Interviewer: The target is the BTB domain of Xenopus laevis Inhibitor of Bruton tyrosine kinase: HDVTFQVGTKIFPAHKYILALRCDFFSKLFSSGEINSLDFPEVHQKGEDAAGCDLFVIEKIPPELFSHVLQFIYSDTCDMLL

The starting nanobody, numbered sequentially like the target, is: QVQLQESGGGLVQAGDSLRLSCTTSGSPLSNYVMGWFRQAPGEEREFGASINFNGITTYADSVKGRFTISRDNAKNTVYLQMNSLKAEDTAVYYCAALFANRRSTRLLQLYWGQGTQVTVSS

Predicted complex (target, then binder):
Amino acid sequence: HDVTFQVGTKIFPAHKYILALRCDFFSKLFSSGEINSLDFPEVHQKGEDAAGCDLFVIEKIPPELFSHVLQFIYSDTCDMLL
Amino acid sequence: QVQLQESGGGLVQAGDSLRLSCTTSGSPLSNYVMGWFRQAPGEEREFGASINFNGITTYADSVKGRFTISRDNAKNTVYLQMNSLKAEDTAVYYCAALFANRRSTRLLQLYWGQGTQVTVSS
């Protein structure tokens, strides 16, 4: 993995290319040279974590709901039909 | 823009059951990961239950086995069936909707209802 999301106290490691390929939100987030609060008000880029992965902090979103979003995107990767 | 309206709260006795409903308007329920949270006086809002688009559910340990979340996308309604209620279940219950459409750049928009009071007397 090459990106880490911190959501509350929970950490979600992920893969940029999977997220960007399958989700327009992440495609925009990772391709933008600028991250601003108007486009991504809940998301704050914080450089890199200790492992050298890009670190994003997601505020005001419950991790229990966020996890479903990631699982949904990754289910399309794990979509055994593709 | 989705609007959420909870209903079904009230005063019940320990051991009773209640069913909460959360009706969405302004956007199809199928675009949202849905959840129920609760907040007791003087405490932070706490996760209760969640359900994704495919009906996969997650529960807090404190309610697992007693509460059941379900969704009816045709009726734009999410339910929380609460069985074997205890005094510690007393709280305001909030419905939450997290917008999650992978073909939209508007992911992670979170909406809350106004809350419905559940009071369990012993």

Designer: All structures and binding outcomes here are computed, not measured.

Interviewer: What does N54F/T105D do to the nanobody?

Designer: It is expected to leave affinity about unchanged. In CDR2, F54 reaches target F72, T77 and L82, where asparagine has no steady partner. In CDR3, D105 trades packing against target D24 and K28 for a salt bridge to K28. These contacts bring no evident net gain, so the starting design stays.

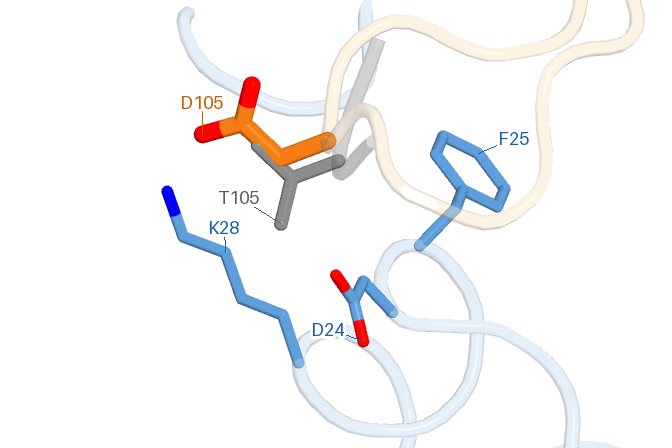
T105D beside target D24, F25 and K28, with the old side chain gray, the new one orange and target residues blue. In every panel, a dashed line is a polar contact in that particular model; a bond that most other predictions lack is treated as absent in the text.

Interviewer: And I56P/L98W?

Designer: That mutant is expected to reduce affinity. CDR3's L98 lies against target I61, L65 and V69; tryptophan keeps only L65 and the nanobody shifts, suggesting crowding. Proline also removes CDR2's faint contact with target H68, so either replacement could contribute.

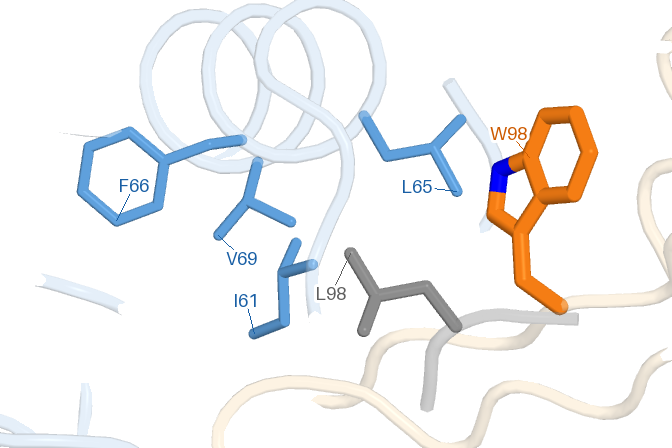
L98W with target I61, L65, F66 and V69.

Interviewer: What about F53W/L98I?

Designer: Predicted affinity drops. W53 in CDR2 still meets target F72, and I98 keeps leucine's partners, although binder V33 loses target L65. Shape may matter, but the contacts don't settle the cause.

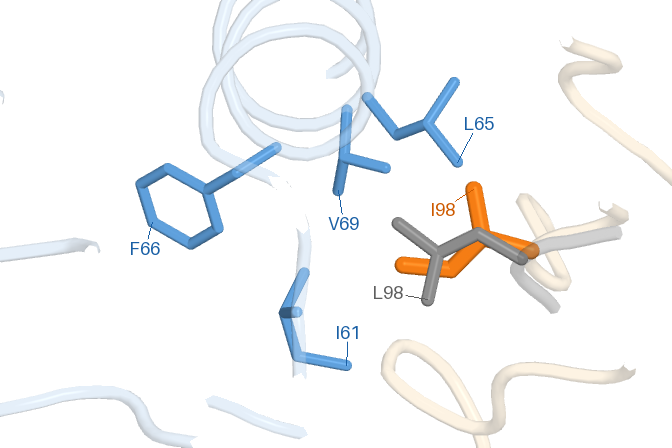
L98I with target I61, L65, F66 and V69.

Interviewer: How does N52D/T105D/Q109R fare?

Designer: It is expected to enhance affinity and becomes the best design so far. In CDR3, Q109 only grazes target E42, whereas the longer arginine hydrogen-bonds to the target's D39 backbone and rests against F40. D105 forms a salt bridge with target K28, while D52 in CDR2 stays against target H68. No single replacement can take the credit.

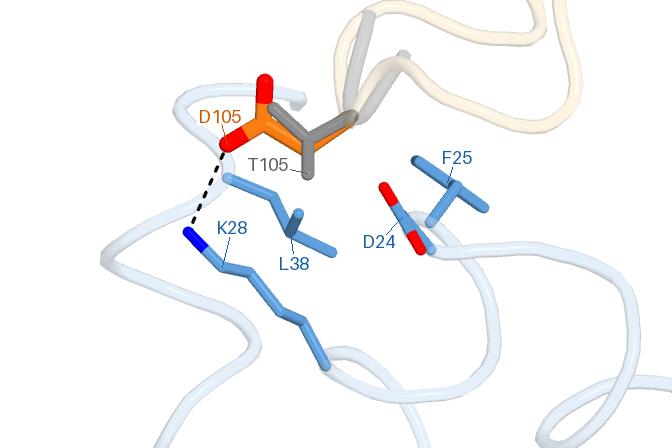
T105D with target D24, F25, K28 and L38.

Interviewer: Building on that, V33I/D52R/A96I?

Designer: A large reduction in affinity is expected. CDR1's I33 exchanges target L65 for V69, and R52 remains on target H68. CDR3's I96 settles against target L65 while framework F37 loses it, perhaps through crowding. Binder R109 also loses its hydrogen bond to target D39.

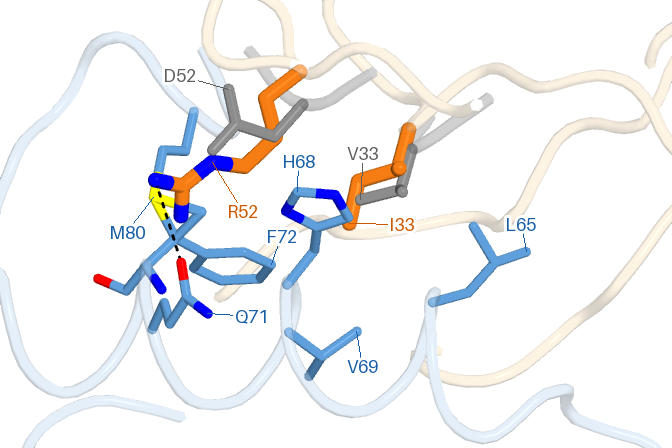
D52R and V33I with target L65, H68, V69 and F72.

Interviewer: And I51V/A96V?

Designer: This is expected to reduce affinity. Position 51 in CDR2 hardly reaches target H68 either way. V96 contacts target L65, and binder F37 again loses that contact, suggesting that the small alanine leaves room for the framework ring.

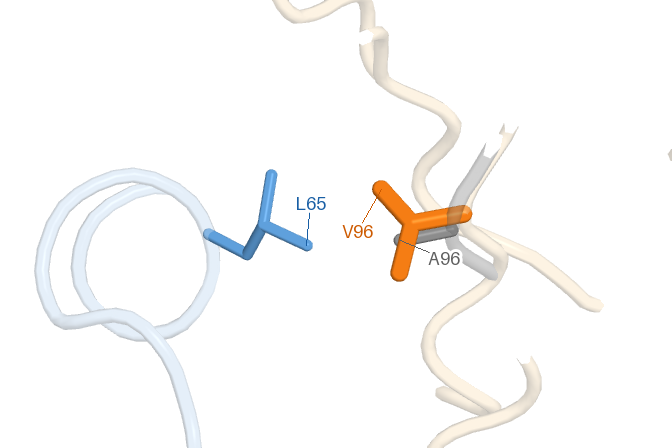
A96V with target L65.

Interviewer: What happens with V33Y/G35L in CDR1?

Designer: Predicted affinity falls sharply. Y33 retains target L65 and H68, and L35 now presses against target P62 and L65. However, binder F37 loses target L65, and binder S50 loses its hydrogen bond to target H68. The added bulk seems to displace existing interactions.

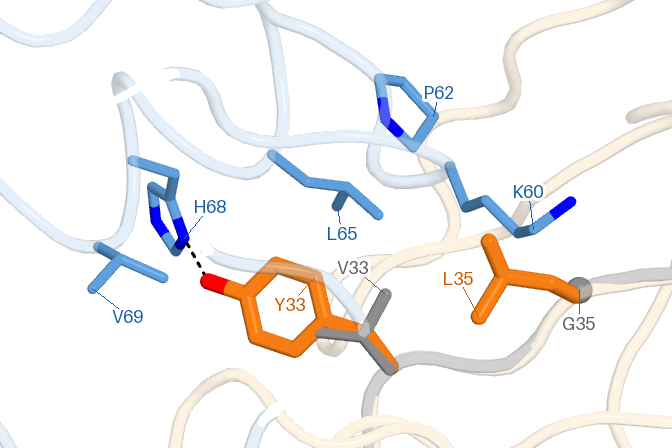
V33Y/G35L with target P62, L65, H68 and V69, the old binder overlaid on the new pose.

Interviewer: How about D52N/L98M/L110E?

Designer: It is expected to reduce affinity greatly. N52 keeps target H68, and M98 adds target F66 to leucine's partners. In CDR3, E110 touches target K60 without a salt bridge and puts a charge against nonpolar I61 and P62. Stripping water from that charge may be costly, though its effect isn't isolated.

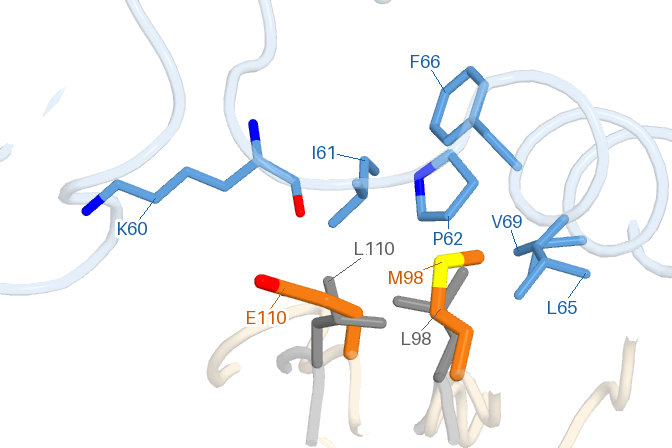
L98M and L110E with target K60, I61, P62, L65, F66 and V69.

Interviewer: What does N54F do alone?

Designer: Enhanced affinity is expected, making this the best design so far. Phenylalanine gives a previously unengaged position contact with target F72, plausibly covering hydrophobic surface. The contacts don't explain why the earlier mutant containing it shows no gain.

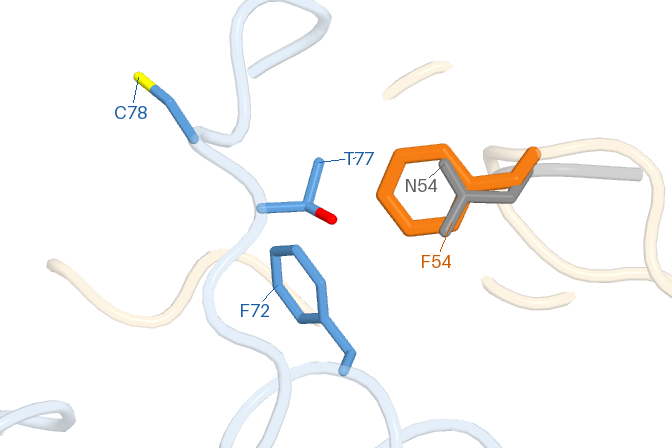
N54F with target F72, T77 and C78.

Interviewer: And F53L/I56G on top of that?

Designer: The pair is expected to enhance affinity, and both replacements carry forward. L53 keeps the contact with target F72, while position 56 still only skims target H68. Smaller side chains might let CDR2 settle more comfortably, but the contacts show no clear cause.

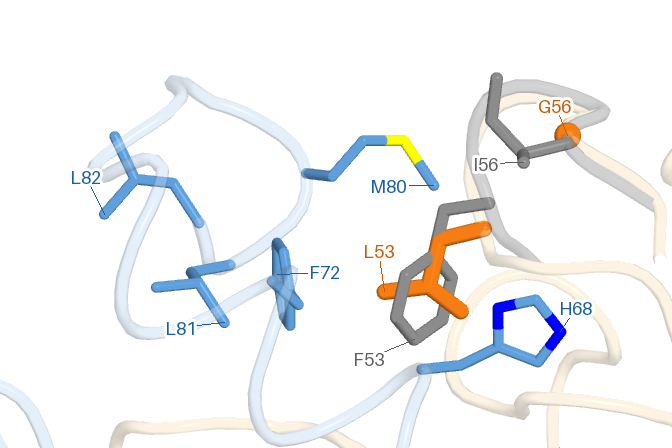
F53L/I56G with target H68, F72, M80, L81 and L82.

Interviewer: What about L107Y in CDR3?

Designer: A steep loss of affinity is predicted. Leucine sits against target F25, F26 and V69. Tyrosine keeps those and adds target C23 and I73, but this hydrophobic patch probably accommodates its larger ring or polar hydroxyl poorly. Touching more residues need not mean fitting better.

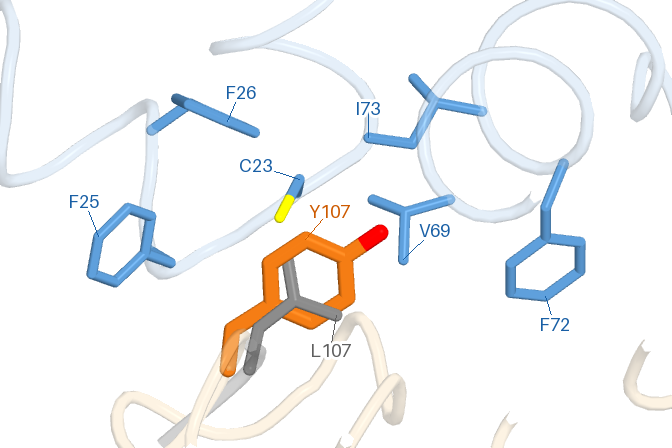
L107Y with target C23, F25, F26, V69 and I73.

Interviewer: And M34L?

Designer: Expected affinity hardly moves. Either side chain at this CDR1 position scarcely reaches target L65, which may explain the indifference. Methionine stays.

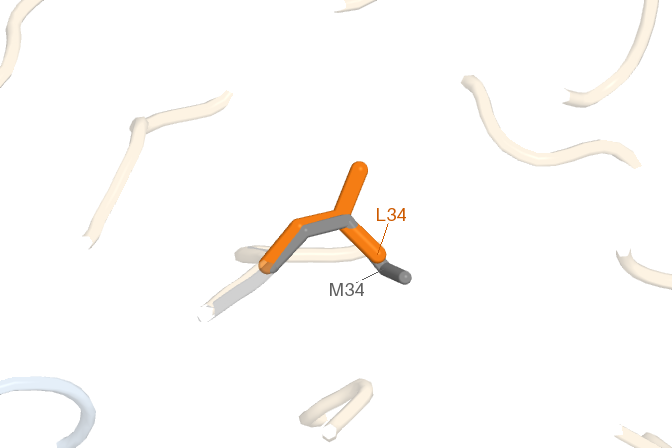
M34L, with no target residue near enough to draw.

Interviewer: What if D105T restores the original threonine?

Designer: No appreciable change in affinity is expected. The salt bridge to target K28 gives way to packing against target D24, K28 and L38. The bridge therefore looks dispensable here, although the best design so far keeps D105.

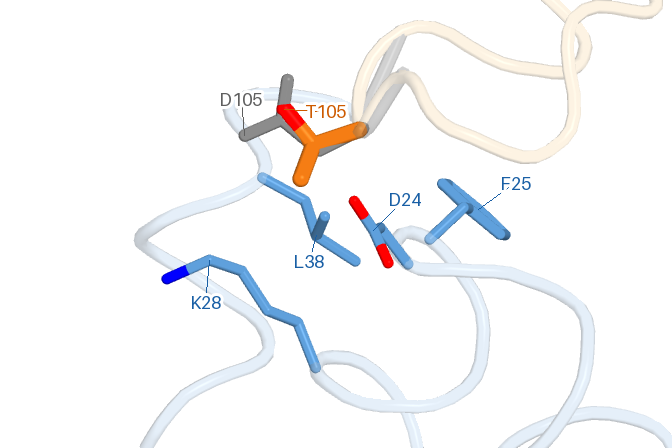
D105T with target D24, F25, K28 and L38.

Interviewer: How does L53V/L98W fare?

Designer: It is expected to reduce affinity severely. The complex cannot be modelled reliably, so it is unclear what becomes of L53's contact with target F72 or L98's with target I61, L65 and V69. Both mutants containing W98 fare worse, hinting at excess bulk, but neither isolates it.

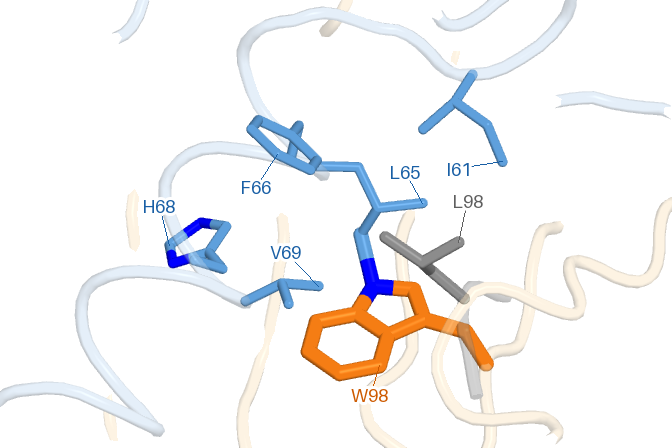
L98W with target I61, L65, F66, H68 and V69.

Interviewer: And L110W?

Designer: Much lower affinity is predicted. Leucine rests on target P62; tryptophan leaves it for target F40, E42, K60 and I61. The large ring may be unable to occupy leucine's place, and its new contacts apparently don't compensate.

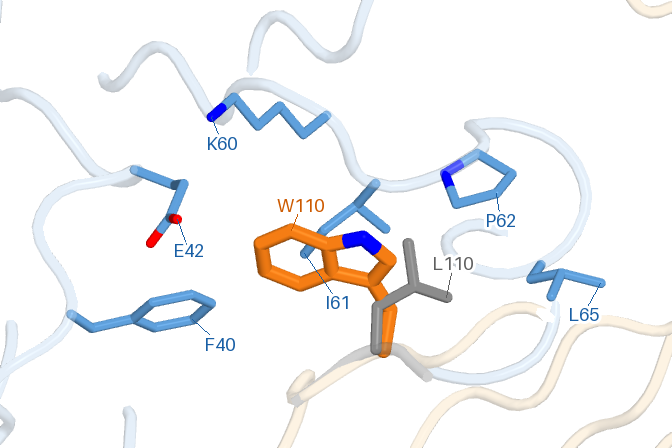
L110W with target F40, E42, K60, I61 and P62.

Interviewer: What comes of T58K/R102K?

Designer: Affinity is expected to stay about level, so neither is kept. In CDR2, K58 gains a hydrogen bond to target S67 and closer contact with H68. In CDR3, K102 loses arginine's hydrogen bond to the target's T77 backbone but preserves its packing, its backbone bond with target D24 and its salt bridge to target D76. Lysine may be an adequate substitute, or the replacements may offset each other.

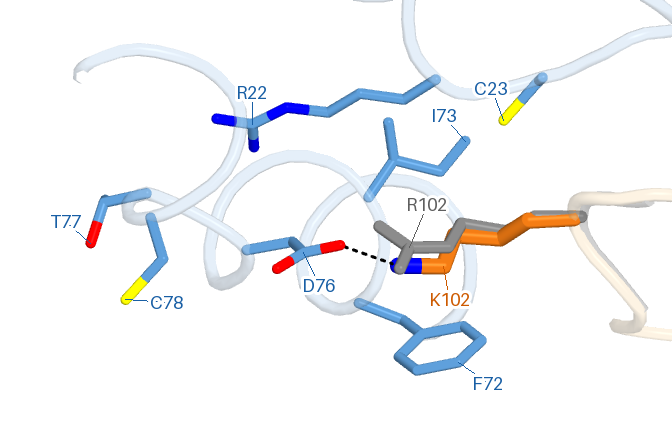
R102K with target C23, F72, I73, D76 and T77.

Interviewer: And L53Y/R102Y?

Designer: This mutant is expected to reduce affinity substantially. Y53 still meets target F72. Y102 retains the backbone bond with target D24 but loses the links to target D76 and T77, while binder L98 and L107 both lose target V69. The missing positive charge is a plausible cause, though Y53 could contribute.

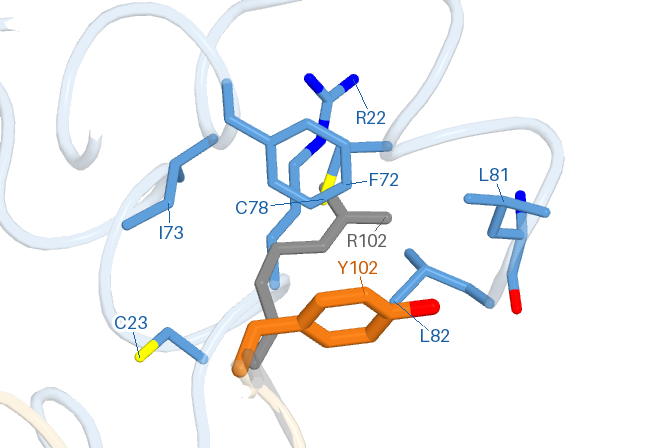
R102Y with target C23, F72, I73 and L82.

Interviewer: What about G56A/L107H?

Designer: Predicted affinity is far lower. A56, like glycine, only brushes target H68. H107 exchanges target F26 for C23, and neighbouring binder L108 loses target F40 and V69. Together with tyrosine's result, this suggests that polar rings suit position 107 poorly.

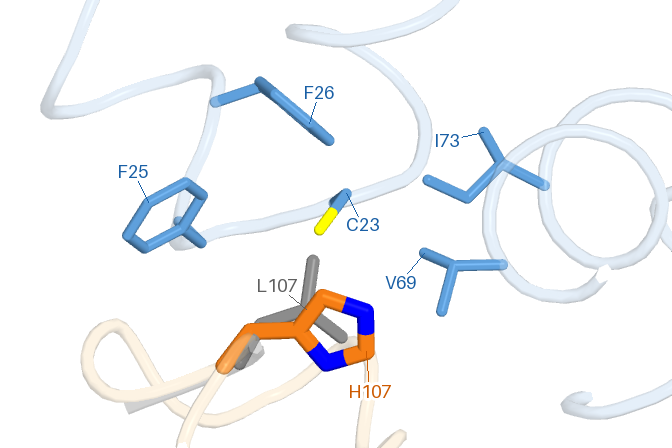
L107H with target C23, F25, F26, V69 and I73.

Interviewer: Which design is best overall?

Designer: The one carrying N52D/F53L/N54F/I56G/T105D/Q109R. Its interface is confidently modelled, and these replacements together are expected to enhance affinity greatly over the start. Its sequence is: QVQLQESGGGLVQAGDSLRLSCTTSGSPLSNYVMGWFRQAPGEEREFGASIDLFGGTTYADSVKGRFTISRDNAKNTVYLQMNSLKAEDTAVYYCAALFANRRSDRLLRLYWGQGTQVTVSS

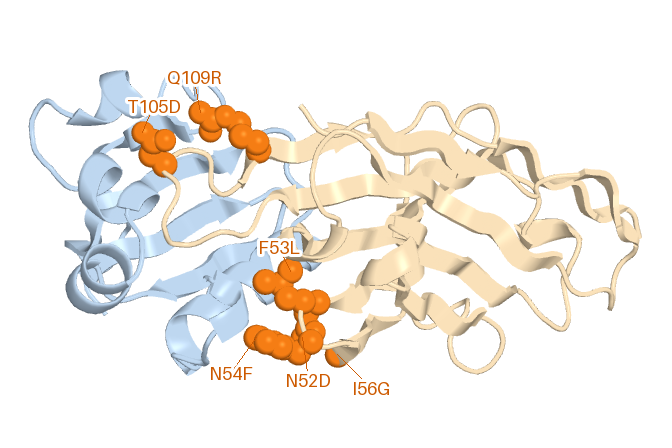
The final complex, with the target pale blue, the binder pale orange and side chains differing from the start as orange spheres.

Interviewer: So what does this target want from a binder?

Designer: The predictions favor moderately sized hydrophobic side chains at the core: leucines at binder 98, 107, 108 and 110, covering target F25, F26, I61, P62, L65, F66 and V69. Binder V33, F37, F47 and W112 extend that packing, S50 hydrogen-bonds to target H68, and small residues at binder 35 and 96 appear to leave F37 room.

Around the core, they favor binder F54 against target F72, the L53/G56 pair, and a long, positive side chain at 102 facing target D76. Binder R109, reaching the target's L38 and D39 backbone, is favored in combination with binder D52, while position 105 accepts aspartate or threonine.

They disfavor polar rings at binder 107 and tryptophan at 110. Less certainly, because those replacements come in combinations, they also argue against replacing L98, putting a negative charge at 110, removing the positive charge at 102, or enlarging 33, 35 and 96.